Researcher: The starting design is a 63-residue minibinder: EPVSFSIRAPGEREPVRIRITLEDDGTIEVEGPLDELVEFFANFIQSPEDFRAFARQVERLSR
Its target is a LexA family protein from Acinetobacter: MPLCTPGTNINGTDTLCNYFYNVPSVQMEKLMTPFCFEFAKRLNQALDEAGIPQHGKSTILAKEIGVGVKAANKWINGETLPTVEKIVDIALFLKKSVSWLITGIDDDNDSRPDKEIAISRLAMARYAPVLSWVQAGVWTDMDSVVLSGDEEVLPLTPYAGKNSFYLTVKGESNFPEFEDGEKICIDPDFCLSDIQNGEMIVVRWDNKATFKALVVESDKLFLKALNPDWHPKIIEIPEGAVLVGKYAGSFIPPRRF
How does the binder sit?

Modeller: Its first strand pairs with a target strand, binder Ser6 and Arg8 making backbone hydrogen bonds to target Ile252 and Ser250. Binder Phe5 and Phe54 rest against target Phe251, while binder Phe40, Phe44 and Phe54 gather around target Pro155. Every structure and outcome here is a computed prediction, not a laboratory measurement.

Researcher: Give me a call on the binder mutation p.Phe5Met: keep, cut, or indifferent?

Modeller: Cut; predicted binding worsens. The original ring lies against target Phe251, and with methionine the binder cannot be placed reliably. A flexible chain may be a poor substitute for that flat aromatic surface.

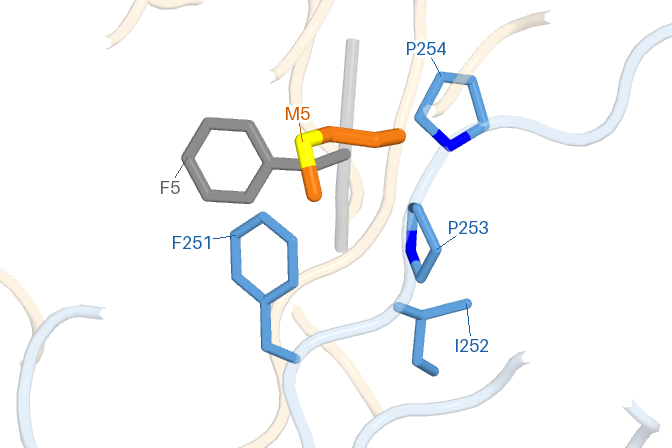
Binder p.Phe5Met near target Phe251 and Ile252, with the old side chain gray, the new one orange and target residues blue. Here and below, any dashes link polar atoms that lie close in one sampled model; the discussion ignores those that don't recur across predictions.

Researcher: Does p.Phe5Tyr + p.Arg8His + p.Phe51Tyr bind more tightly than the starting design?

Modeller: No; predicted binding is weaker. Originally, binder Phe5 meets target Phe251, binder Arg8 forms a salt bridge with target Glu182, and binder Phe51 touches target Met28. The variant has no dependable pose, and the three effects cannot be separated.

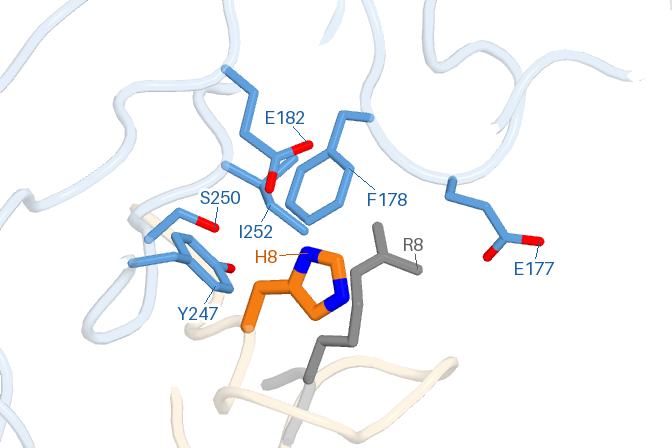
Binder p.Arg8His with target Glu177, Glu182 and Ile252.

Researcher: Does p.Phe5Leu + p.Glu29Tyr + p.Asp35Gln reduce the binder's hold?

Modeller: Yes, the modelled hold is reduced, and placement is again uncertain. Binder Glu29, in the third strand, and Asp35, in the first helix, only graze the target to begin with. That makes losing the Phe5 ring a plausible but unproven cause.

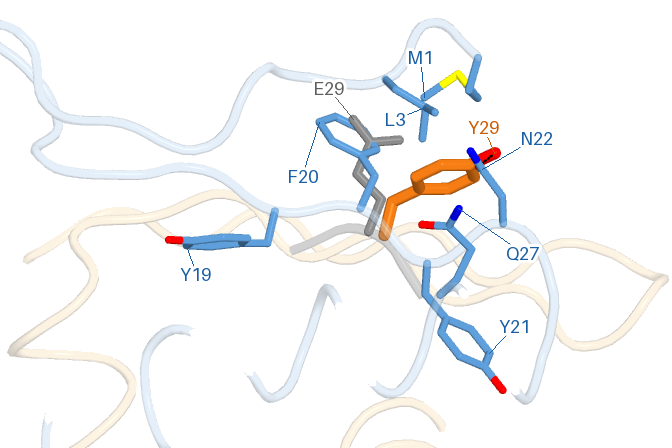
Binder p.Glu29Tyr with target Tyr19, Phe20 and Tyr21.

Researcher: Is p.Arg13His worth pursuing?

Modeller: Not for binding; the prediction is about the same. In this binder loop, arginine brushes target Glu177, whereas histidine hydrogen-bonds to it in a shifted pose. An added bond need not bring a net gain, perhaps because water competes for the same groups.

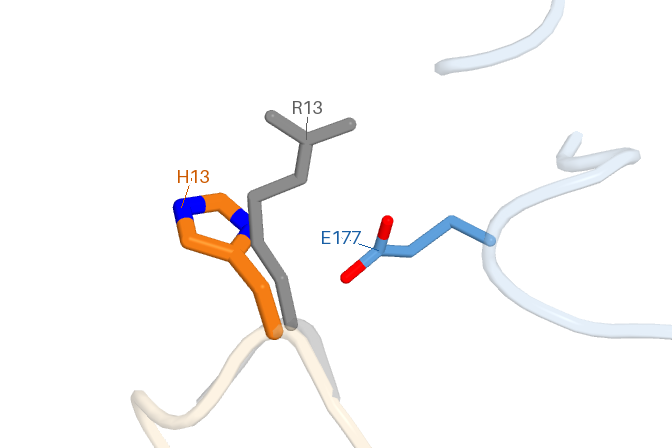
Binder p.Arg13His with target Glu177.

Researcher: What is the call on p.Glu39Ser?

Modeller: Indifferent; predicted binding is flat, so the starting design stays. Shortening this first-helix side chain gives up most of its contact with target Pro158, while the pose shifts and binder Phe44 gains a backbone hydrogen bond to target Arg126. These changes may cancel.

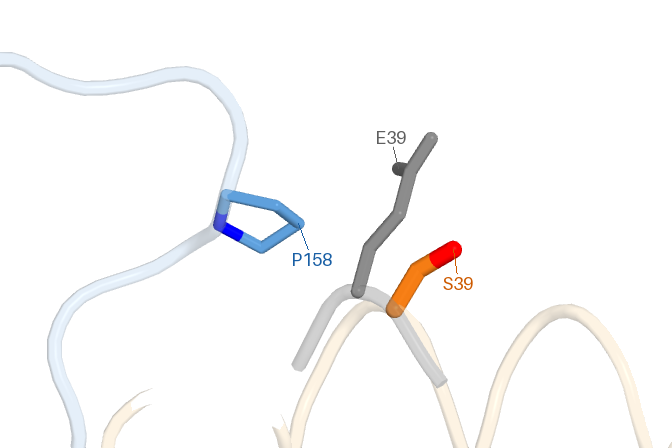
Binder p.Glu39Ser with target Pro158.

Researcher: Does p.Phe40Ser bind more tightly?

Modeller: Yes, it is predicted to bind far more tightly and becomes the best design so far. Phenylalanine in the first helix presses on target Pro155; serine only skims target Met124, Leu156 and Pro158. The binder resettles, bringing its Ile7 against target Thr157 and its Glu36 and Leu37 against target Pro158, although its second helix loses some packing. The bulky ring probably keeps neighbouring residues from seating well.

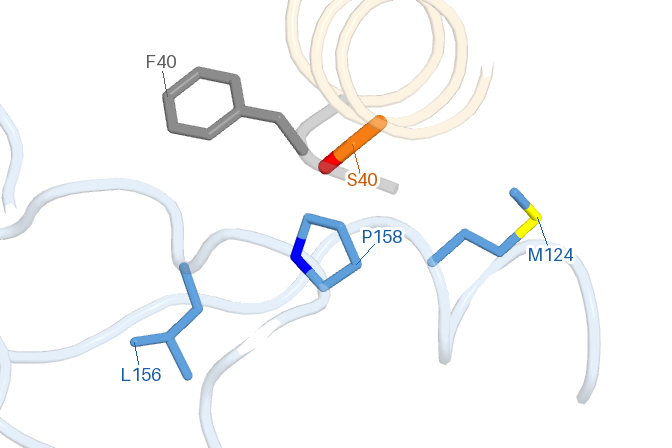
Binder p.Phe40Ser with target Met124, Leu156 and Pro158.

Researcher: On that background, does p.Phe41Tyr + p.Asn43Asp + p.Arg60Glu loosen the hold?

Modeller: Yes, the predicted hold is reduced. Binder residue 41 still meets target Pro155, but binder residue 43 leaves target Met124. In the second helix, binder Arg60's salt bridge with target Glu152 gives way to neighbouring negative charges. Repulsion could contribute, though this variant does not isolate it.

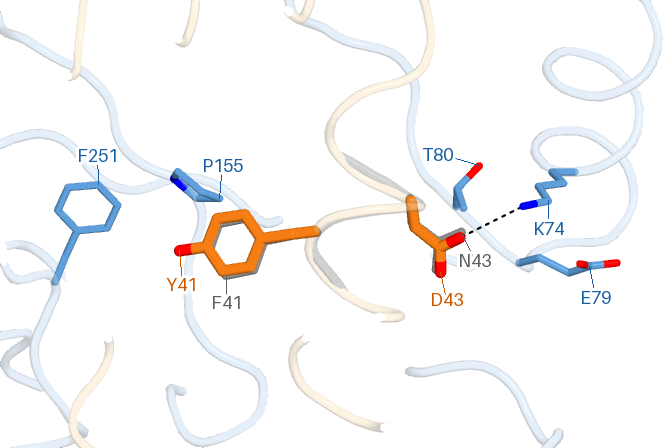
Binder p.Phe41Tyr + p.Asn43Asp with target Glu79, Thr80, Pro155 and Phe251.

Researcher: Is p.Ile7Gln + p.Pro10Asn + p.Phe41Met worth pursuing?

Modeller: No, it is predicted to bind far worse, in a different pose. Binder Ile7 covers target Thr157 and Phe251, and binder Pro10 nestles against target Tyr159, Tyr247 and Ala248. Neither polar replacement keeps a stable contact, and binder Met41 hardly reaches target Pro155. Together, the losses suggest this surface favors nonpolar partners.

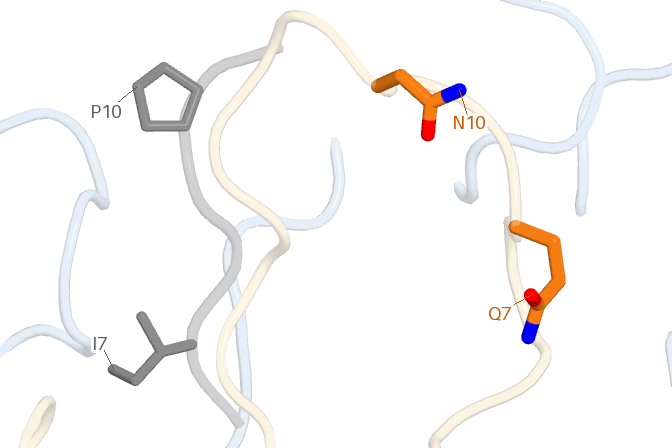
Binder mutations p.Ile7Gln + p.Pro10Asn.

Researcher: Keep, cut, or indifferent on p.Ala9Pro?

Modeller: Keep; predicted binding improves, and it joins Ser40 in the best design so far. Both alanine and proline touch target Tyr159, but binder Glu36 now also lies against that tyrosine and hydrogen-bonds to it. Binder Pro10 trades target Tyr247 for Gly249. Proline restricts the backbone and may hold this loop in a suitable shape.

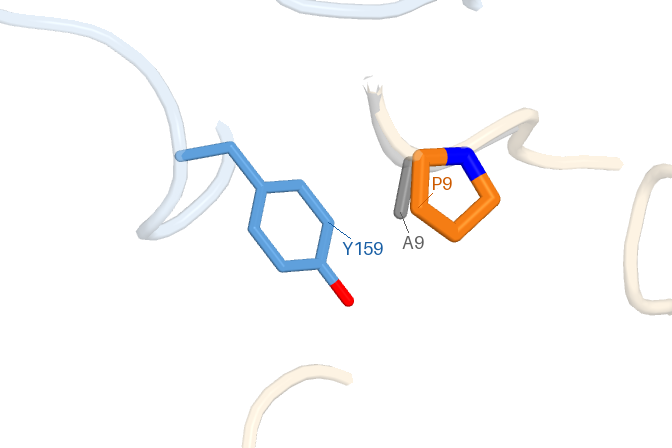
Binder p.Ala9Pro with target Tyr159.

Researcher: Does adding just p.Phe5Tyr tighten binding?

Modeller: No; predicted binding is far weaker. The ring still meets target Phe251, but the pose shifts. Binder Ser6 loses its packing against target Ile252, while binder Ser40 gains a hydrogen bond to the backbone of target Leu156. The added hydroxyl may fit poorly, though these contacts hardly explain so large a drop.

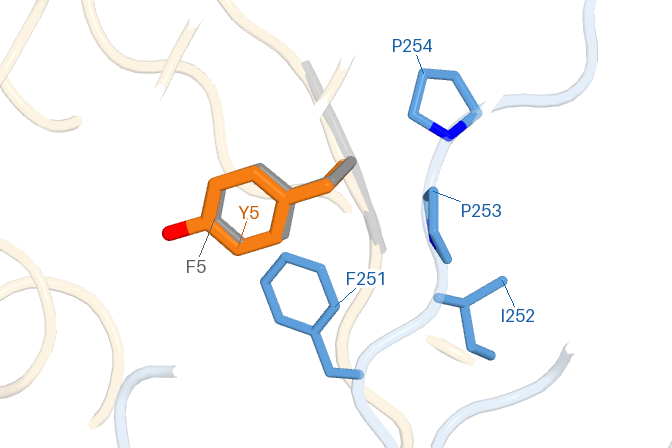
Binder p.Phe5Tyr with target Phe251, Ile252 and Pro253.

Researcher: Does p.Asn43Tyr + p.Phe44Leu + p.Leu61Ala reduce the hold?

Modeller: No, the modelled hold becomes firmer, and all three carry forward. Where asparagine grazes target Met124, binder Tyr43 lies against target Leu81 and Arg126. Binder Leu44 retains target Tyr127 and Pro155 and adds Arg126, while binder Ala61 stays on target Pro253. Broader packing around Arg126 may help, but second-helix contacts also rearrange, so no single mutation earns the credit.

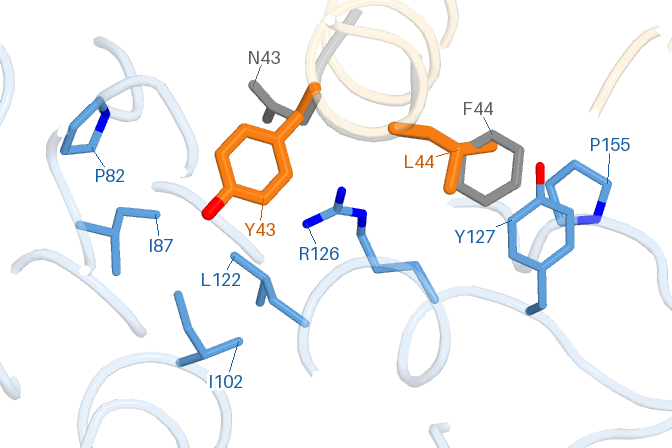
Binder p.Asn43Tyr + p.Phe44Leu with target Arg126, Tyr127 and Pro155.

Researcher: Is p.Phe41Trp worth pursuing?

Modeller: No, it is predicted to bind far worse. Tryptophan keeps target Pro155, reaches target Phe251 and Leu156, and hydrogen-bonds to the latter's backbone. However, the binder shifts, and despite other gains its Arg8, Pro10 and Glu36 lose packing against target Ile252, Gly249 and Pro158, respectively. The larger ring may disturb the wider fit.

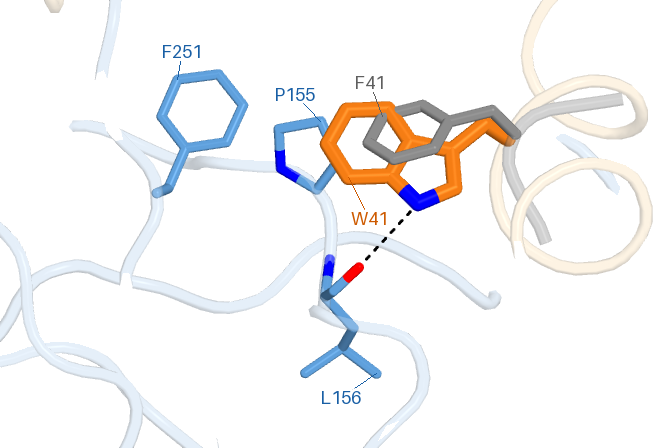
Binder p.Phe41Trp with target Pro155, Leu156 and Phe251.

Researcher: Give me a call on p.Ser4Glu + p.Ser6Ala + p.Leu44Gln.

Modeller: Cut; predicted binding worsens greatly. Both strand positions keep their contacts, including the backbone pairing with target Ile252. Binder Gln44 exchanges leucine's packing against target Arg126, Tyr127 and Pro155 for a hydrogen bond to the backbone of target Leu156. Losing that nonpolar cover is the likeliest cause, though it is not isolated.

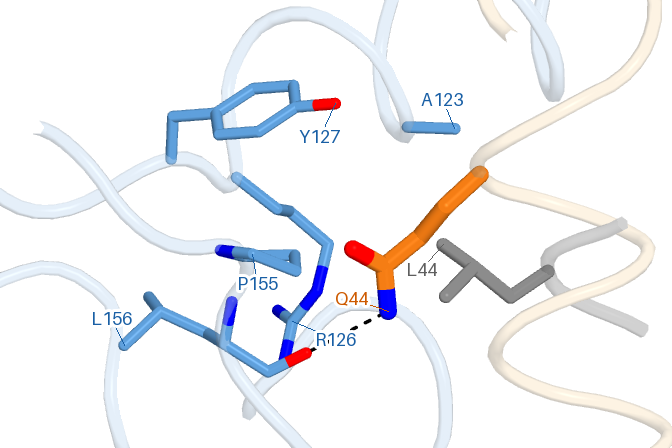
Binder p.Leu44Gln with target Arg126, Tyr127, Pro155 and Leu156.

Researcher: Does p.Leu34Asn + p.Glu39Arg + p.Tyr43Glu bind more tightly than the best design so far?

Modeller: No, predicted binding is essentially unchanged, so it is not kept. Binder Asn34 gains a hydrogen bond to target Tyr159 as binder Glu36 loses its own. Binder residue 39 leaves target Thr33, and binder Glu43 replaces tyrosine's packing with a salt bridge to target Arg126. Gains and losses seem to balance.

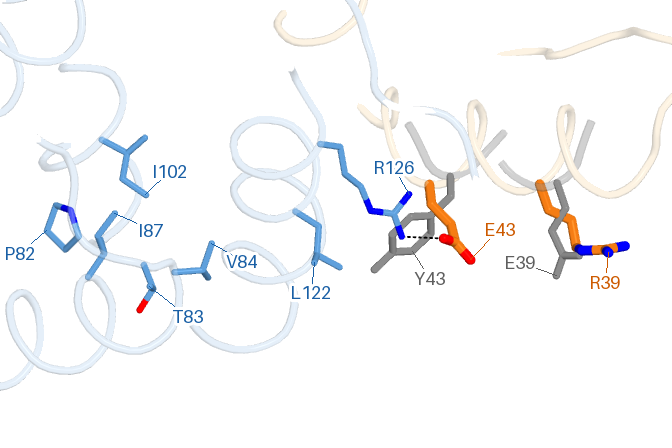
Binder p.Glu39Arg + p.Tyr43Glu with target Thr83, Leu122 and Arg126.

Researcher: Does p.Phe54Ser weaken the hold?

Modeller: Yes, the predicted hold is greatly reduced. This second-helix ring spans target Pro155 and Phe251, whereas serine makes no lasting contact. The pose shifts, and binder Arg60 loses its hydrogen bond to the backbone of target Asp150. The small polar side chain probably leaves a hydrophobic gap.

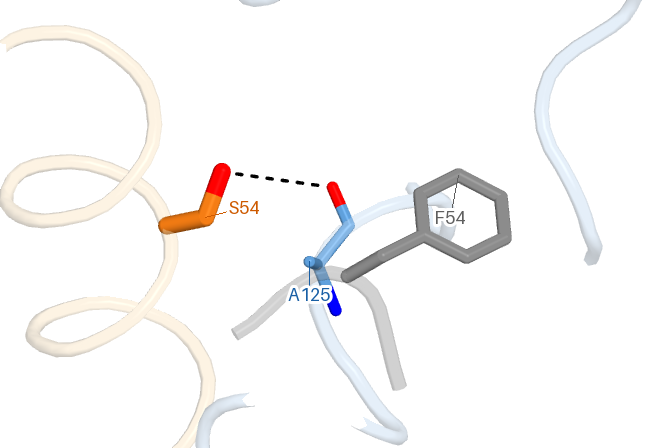
Binder p.Phe54Ser with target Ala125.

Researcher: Is p.Arg8Phe worth pursuing?

Modeller: No, it is predicted to bind worse. Phenylalanine preserves the backbone bond to target Ser250 and the contact with target Ile252, but cannot form the salt bridge with target Glu182. Binder Arg13 takes over that partner in a shifted pose, apparently without fully compensating, and binder Pro15 leaves target Ile252.

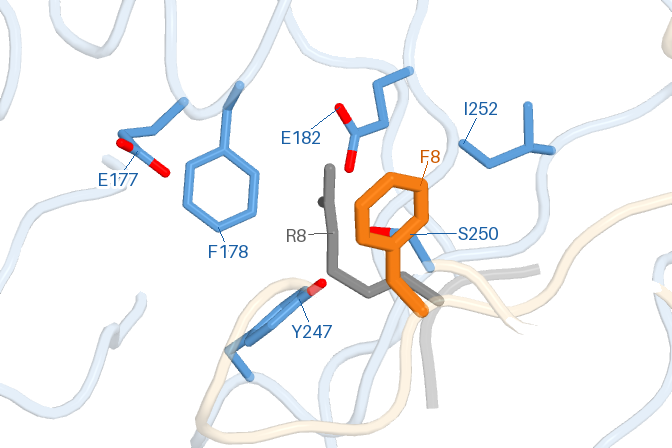
Binder p.Arg8Phe with target Glu182, Ser250 and Ile252.

Researcher: Which design is best overall?

Modeller: The one carrying p.Ala9Pro + p.Phe40Ser + p.Asn43Tyr + p.Phe44Leu + p.Leu61Ala. Its interface is confidently modelled, and it is predicted to bind far better than the start. Its sequence is: EPVSFSIRPPGEREPVRIRITLEDDGTIEVEGPLDELVESFAYLIQSPEDFRAFARQVERASR

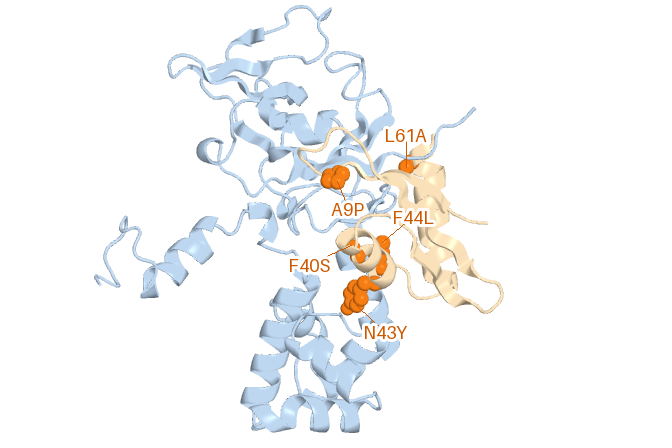
The whole final complex, with the target pale blue, the binder pale orange and side chains that differ from the start as orange spheres.

Researcher: What does this target want from a binder?

Modeller: The predictions favor a strand paired with target Ser250 and Ile252, with binder Arg8 supplying a positive charge for target Glu182. They also favor nonpolar cover over target Phe251 and Pro155: phenylalanine at binder positions 5, 41 and 54, and, on evidence from combined mutations only, Ile7 and Leu44. Prolines at binder positions 9 and 10 suit the area around target Tyr159, and a small residue, serine, at binder position 40 appears to let the first helix settle against target Pro158. Binder positions 13, 39 and 43 look more tolerant.

The predictions disfavor enlarging binder Phe41 to tryptophan, adding a hydroxyl to Phe5, removing the rings at 5 or 54, making the hydrophobic contacts polar and, possibly, placing a negative charge beside target Glu152. They reward the fit of the whole binder over extra contacts from any one side chain.